Side chains at the interface of a minibinder and a flavin reductase

The target, a flavin reductase family protein from Chloroflexota: MDSQVFKNIMSRWLTGISVITTNYEGEIQGFTANSFASVSIDPFLISMSVGKTLYAGDLIQKSGTFAINILTKDQAEWGKLFAGFYSDRENRFENIVYSTTKSGNPILPGVFAWMDCRIYQTVDVGASTLILGEVTDGSFSVEGEPLAYFHRQWGHFVADE

The starting binder, 92 residues long: NDEVKEIIRQFKREVEYFKENGVEDEDAYEAIQEFVRKMRKKGVKFDVSEFFEGDDDFGYNVQFYNSNLDDDFKEEIRKLFKELFEELKKKR

Here is the predicted structure of the unmutated complex.
Amino acid sequence: MDSQVFKNIMSRWLTGISVITTNYEGEIQGFTANSFASVSIDPFLISMSVGKTLYAGDLIQKSGTFAINILTKDQAEWGKLFAGFYSDRENRFENIVYSTTKSGNPILPGVFAWMDCRIYQTVDVGASTLILGEVTDGSFSVEGEPLAYFHRQWGHFVADE
Amino acid sequence: NDEVKEIIRQFKREVEYFKENGVEDEDAYEAIQEFVRKMRKKGVKFDVSEFFEGDDDFGYNVQFYNSNLDDDFKEEIRKLFKELFEELKKKR
């Protein structure tokens, strides 16, 4: 199977968009991800896949912690920023007034939900590392709509009548 | 800096080889991973990622993180990845 066929198949899978953040000894980093999934409720586990060419993945493994920032439909610019669309901005947090978790991980203002995680287990899966995170804290908004990603387009959710 | 310059020079030779001979996905991604690993060992902080926007389009990003690396080196690295990803597109 050609890698482009695989990528095209995956583009038909609707996802939300999150920004994963971490802090290692005062250095903060983040990246946009849509591979996040719920894994277990005892313990509270999530999974995400992080490409080995992403510096933040190296930092997460050194830190042992990370936060998941689930974006609202009005936050697509953060989704693009942390995906590297504005690559001339080397400090992507410069104009963001973020709060921090007890682990020191950035939480972006006004996100739809967030979770703070510690690494439960990692698995080397070739070009990526699969990270299982144990959820240690979190919050959510009762208002708002998620940022959606479908067929390589950024959008929002419209429920059926 | 001399070690970083040599790492870039070696990667440039690999990209030129791929341009002349074609490239398989596995070989390109292996070369990318090795380049990134070597550069990180020298304290150069950057990402290489692919993204998709719109039908059948894909792109790539080279993102530096407050690096003290000279702008000329950053531009050379960006150019090399542009050339490599254009080569990967050709086999489609």

The site on the target included a helix bearing Gln4, Lys7 and Arg12, a partly hydrophobic patch from Lys52 to Tyr55, a loop from Gly84 to Arg92, and Arg152. The binder faced it mainly with its second helix, two strands and their loops. All structures and outcomes here were computed, with each effect estimated by comparing modelled interfaces, and nothing was measured. Each mutant was built on the best design so far, called the current lead.

With F51H, predicted binding came out stronger than for the starting design. Phe51, in the binder's first strand, had rested against target Phe85, whereas histidine found no steady partner. The benefit may have been indirect, since neighbouring binder Phe52 gained packing against target Thr32, Ala83 and Tyr149. This mutant became the current lead.

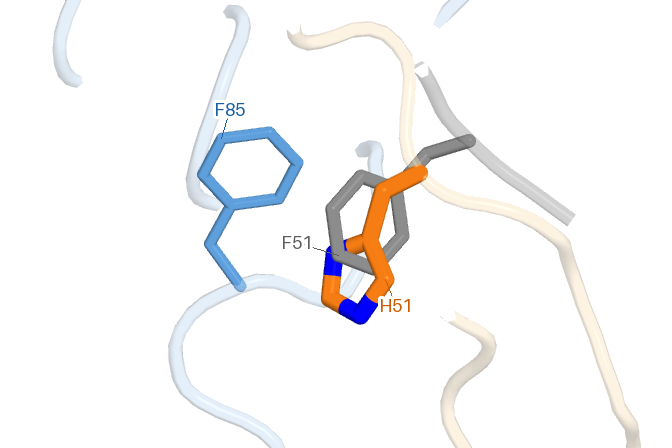
F51H near target Phe85, with the old side chain in gray, the new one in orange and target residues in blue. Dashes in these pictures mark polar contacts in a single prediction; a bond that most other predictions lack is treated as absent in the text.

The Y65F mutant was predicted to bind about as well as the current lead, which stayed in place. The binder's loop residue lost its hydrogen bond to target Arg92 but still lay against that residue, Gln29 and Tyr55. The ring therefore seemed to matter more than the hydroxyl.

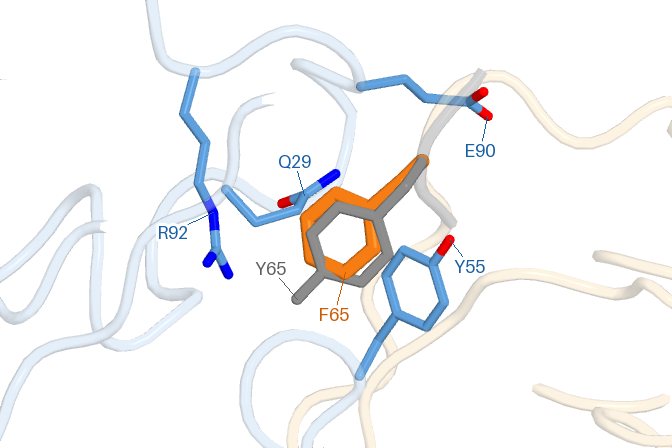
Y65F with target Gln29, Tyr55, Glu90 and Arg92.

The binder was altered by F46M, and its modelled grip loosened. Both side chains at this first-strand position only grazed target Thr53 and Tyr55, so direct contacts did not explain the result. Binder Phe52, however, lost its recently gained packing.

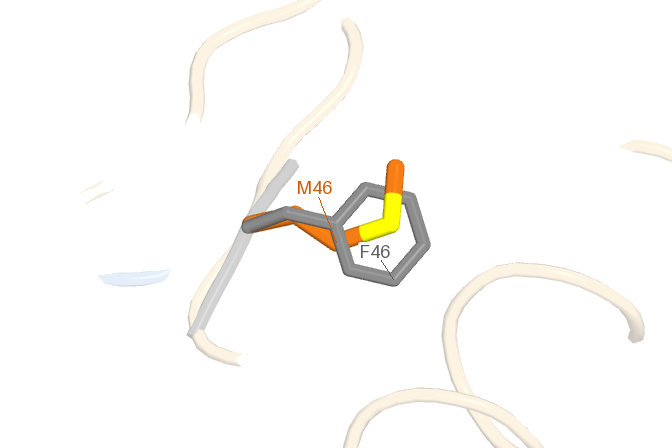
F46M, with no target residue close enough to draw.

Relative to the current lead, Q63L, R78S and R92F made the predicted interaction weaker. In the binder's second strand, leucine could not replace Gln63's hydrogen bonds to the backbone of target Ser87 and Arg89. Binder Phe92 lost a hydrogen bond to target Ser3, and binder Ser78 made no lasting contact. The missing polar contacts were a plausible cause.

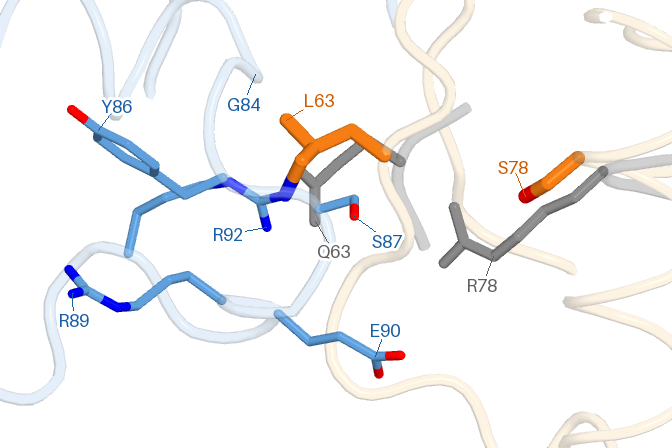
Q63L and R78S beside target Gly84, Ser87, Arg89 and Arg92.

With K45R, G54H and N61Q, computed binding came out weaker. Binder Arg45 preserved the salt bridge to target Glu27. Binder His54 met target Phe85 but gave up glycine's backbone hydrogen bond with target Arg152, and the longer Gln61 only brushed target Gly84 and Ser87. Either change might have been responsible.

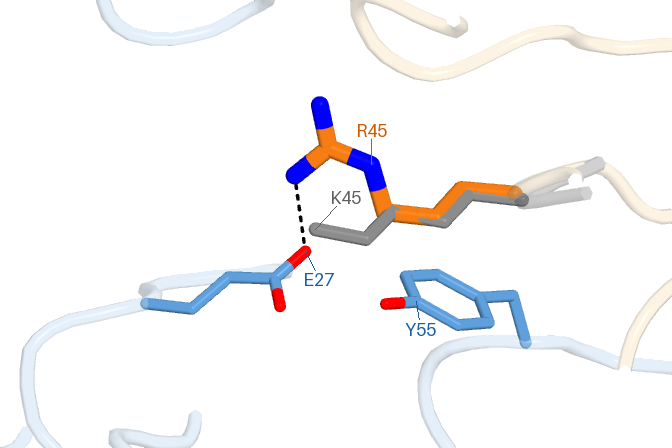
K45R with target Glu27 and Tyr55.

The mutant combining D47N, S49P and E53S was predicted to bind far more weakly than the current lead. The binder shifted on the target, its Asn47 stopped packing against target Tyr55, and its Ser53 lacked glutamate's contacts with target Phe85 and Tyr149. Proline has no backbone NH and may have distorted the first strand, which carried all three substitutions.

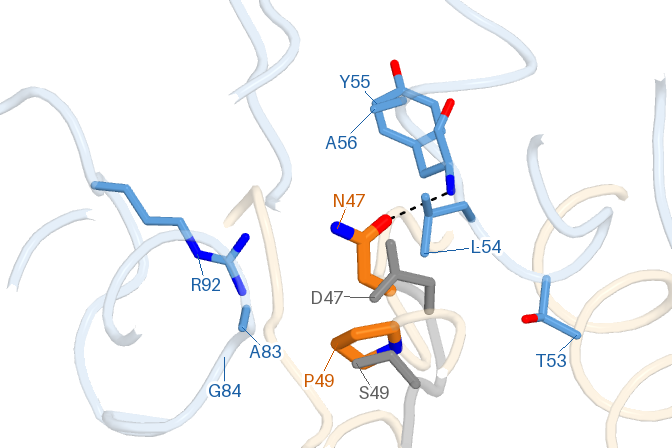
D47N and S49P near target Thr53, Leu54, Tyr55 and Ala83.

The binder was next given R40F, F52E and G54D, and its predicted grip tightened. On its second helix, Phe40 traded arginine's salt bridge with target Asp58 for packing across target Leu54 and Tyr55. Binder Glu52 abandoned the phenylalanine's contacts to lie against target Lys7 and form a salt bridge with Arg152, while binder Asp54 made only glancing contact. A ring on the hydrophobic patch and an acid among basic residues both made chemical sense, though neither was tested alone. All three were carried forward.

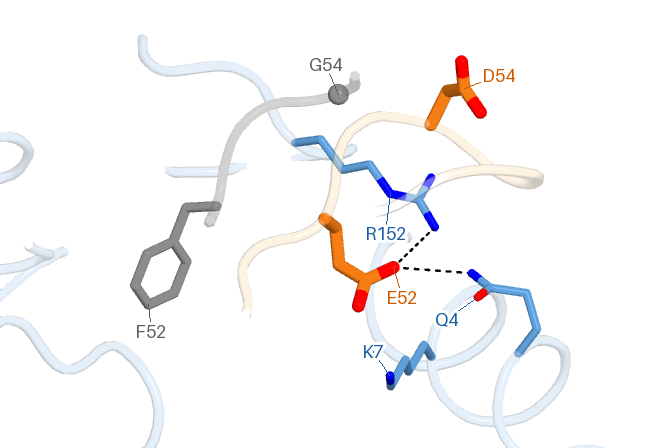
F52E and G54D with target Gln4, Lys7 and Arg152, the old binder laid onto the new pose.

Relative to the current lead, V48S made the modelled interaction much weaker. Serine kept the backbone hydrogen bonds to target Thr53 and even added a side-chain bond, so local contacts did not explain the loss. Valine favors strand structure and may have held this edge of the binder in shape.

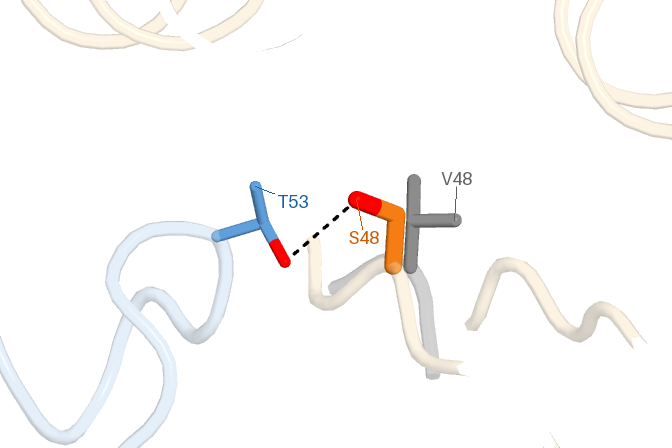
V48S beside target Thr53.

With D55S, F64N and Y65H, predicted binding came out far weaker, and the binder could not be placed reliably. In the current lead, the binder's loop residue Asp55 formed salt bridges with target Arg12 and Arg152, and its Phe64 and Tyr65 supplied aromatic packing. Removing the charge and both large rings at once left the cause unresolved.

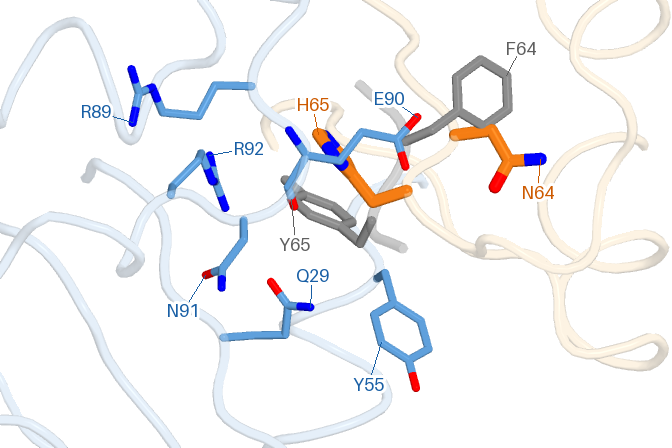
Y65H and F64N near target Gln29, Tyr55, Glu90 and Arg92, the mutant laid onto the earlier design's pose.

The mutant with F40A and E52W was expected to bind much more weakly than the current lead. Binder Ala40 still touched target Tyr55 but no longer reached Leu54. Binder Trp52 lay against target Lys7 and Arg152 without a charge to pair with them. Both losses fitted the idea that these positions needed a large hydrophobe and an acid, respectively.

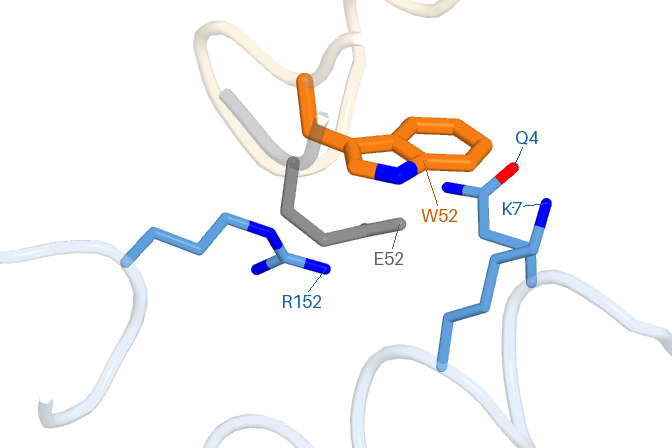
E52W with target Gln4, Lys7 and Arg152.

The binder was altered by V36M, D55E and F64W, and its computed grip loosened greatly. Its Met36 and Trp64 retained their predecessors' contacts with target Thr53 and Glu90. Binder Glu55, despite keeping the negative charge, lost both salt bridges and the backbone hydrogen bonds to target Gln4 and Asn8. Aspartate's shorter reach may have suited this loop.

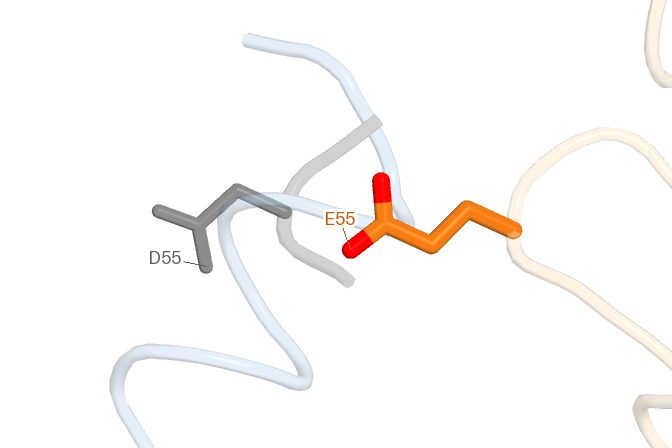
D55E, with the old binder laid onto the new pose and no target residue close enough to draw.

Relative to the current lead, Q33V and Y65F made the predicted interaction stronger, and both were kept. On the binder's second helix, Val33 added packing against target Lys52 to the existing contact with Ala127. Binder Phe65 retained the ring contacts, and binder Asp47 gained a salt bridge to target Arg92. The earlier neutral result for Y65F pointed toward valine, although it came from a different background.

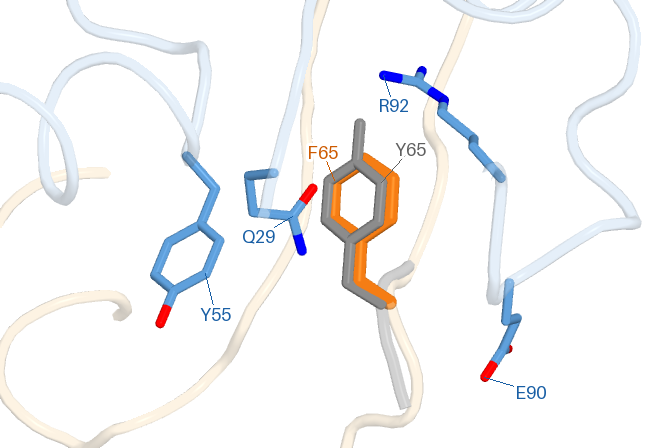
Y65F with target Gln29, Tyr55, Glu90 and Arg92.

With D47Q, V48Y and E52Y, modelled binding came out weaker. Binder Tyr48 added packing on target Thr53, and binder Tyr52 hydrogen-bonded to target Lys7. These gains apparently could not offset removing two acids, which ended the salt bridges to target Arg92 and Arg152.

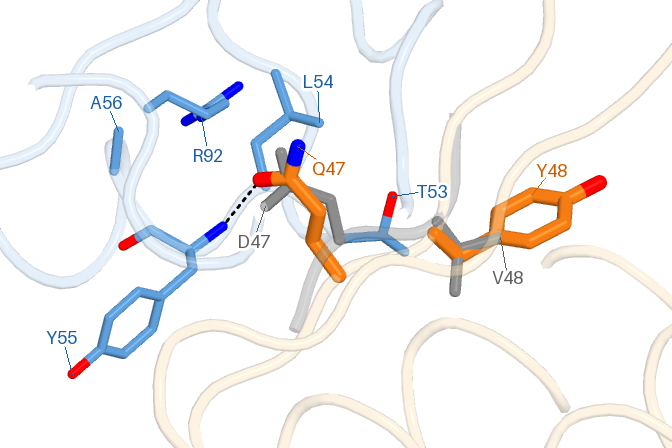
D47Q and V48Y near target Thr53, Leu54, Tyr55 and Arg92.

The mutant carrying D27Q, R37Q and Q63T was predicted to bind more tightly and became the current lead. Binder Gln37 reached the backbone of target Lys52, where arginine had made no steady contact, while binder position 27 remained uninvolved. Binder Thr63 gave up glutamine's hydrogen bonds but stayed against target Ser87, and binder Ser49 and Asn61 gained bonds to the backbone of target Ala83 and Gly84. The smaller residue may have let the strands settle closer.

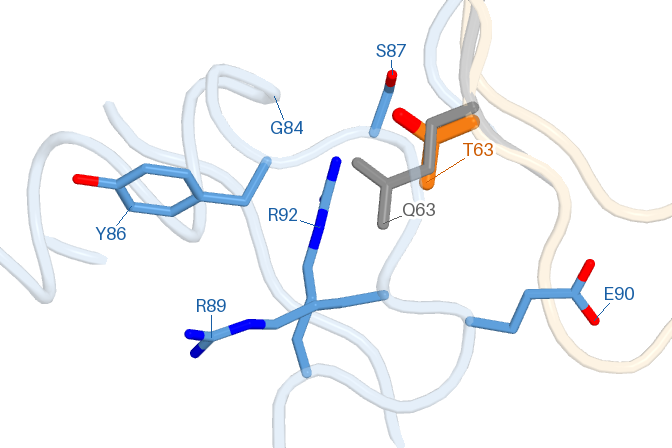
Q63T beside target Gly84, Ser87, Arg89 and Arg92.

The binder then received F65A, K74S and R78N, and its predicted grip became far looser. Binder Ala65 touched target Arg92 but could not span Gln29 and Tyr55. In the binder's third helix, Ser74 lost the salt bridge to target Glu90, while position 78 had little contact to lose. The missing ring and charge were the likeliest causes.

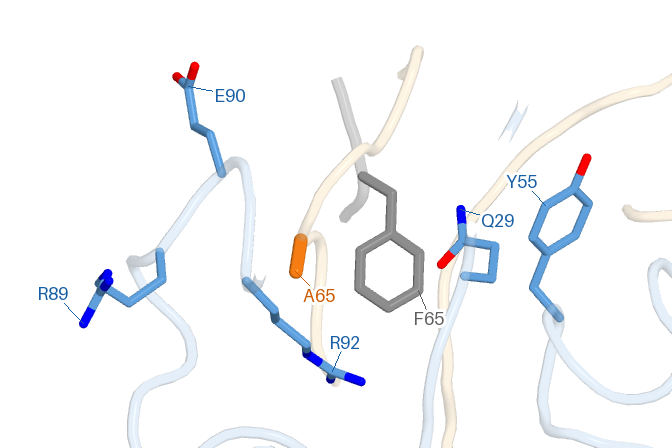
F65A with target Gln29, Tyr55, Arg89, Glu90 and Arg92.

Relative to the current lead, V33Q, Q37R and D55E made the computed interaction weaker. The two reversions removed both positions' contacts with target Lys52, and binder Glu55 again failed to engage the target. This supported a preference for aspartate without isolating it.

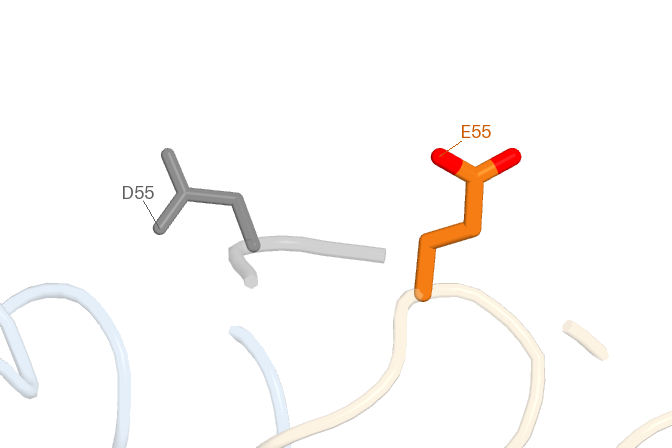
D55E, with the old binder laid onto the new pose and no target residue near enough to show.

With N61S, predicted binding came out about equal, so the current lead was retained. Serine lost asparagine's packing and its hydrogen bond to target Ser87 but kept the bond to the backbone of target Gly84, which was perhaps sufficient.

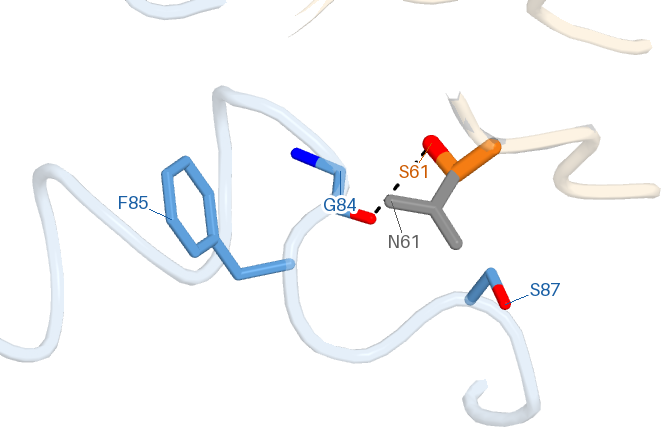
N61S with target Gly84, Phe85 and Ser87.

The mutant with Q37L, F64L and F65Q was predicted to bind far more weakly than the current lead. No dependable arrangement of the complex emerged, so new contacts could not be read. Leucine could not make binder Gln37's side-chain hydrogen bond, and both binder rings were gone, although Phe64 had only skimmed target Glu90.

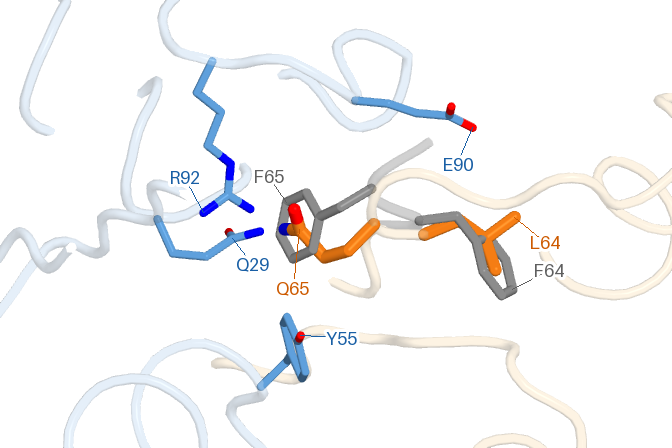
F65Q and F64L near target Gln29, Tyr55, Glu90 and Arg92.

The best design overall carried D27Q, Q33V, R37Q, R40F, F51H, F52E, G54D, Q63T and Y65F. Its interface was modelled with confidence, and its predicted binding was far stronger than that of the starting design.

The final sequence: NDEVKEIIRQFKREVEYFKENGVEDEQAYEAIVEFVQKMFKKGVKFDVSEHEEDDDDFGYNVTFFNSNLDDDFKEEIRKLFKELFEELKKKR

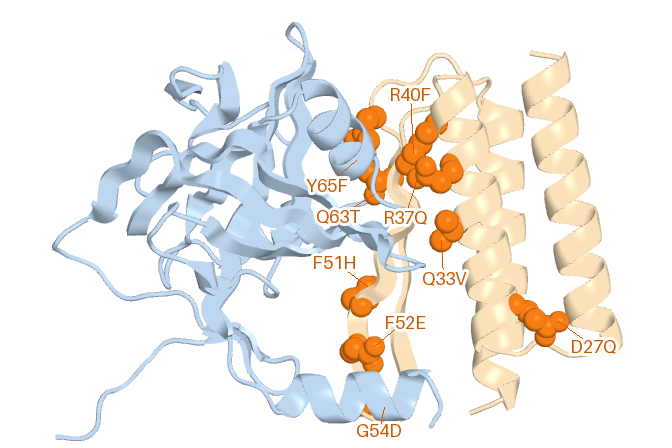
The final complex, with the target in pale blue, the binder in pale orange and side chains that differ from the start as orange spheres.

On this target, the predictions favored hydrophobic cover around target Lys52 to Tyr55, supplied by binder Val33, Phe40 and a phenylalanine or tyrosine at 65. Binder Val48 and Gln37 added hydrogen bonds along this stretch. They favored binder acids facing the target's arginines: Asp47 at Arg92, Glu52 at Arg152, and Asp55 at Arg12 and Arg152. Binder Lys45 and Lys74 complemented target Glu27 and Glu90, and modest polar side chains at binder positions 61 and 63 suited the target loop around Ser87.

The predictions disfavored serine at binder position 48 and methionine at 46. They also argued against neutralizing the three acids, lengthening Asp55, removing the rings at 40 and 65, or putting proline in the first strand, although that evidence came from combined substitutions and was less certain for any one position.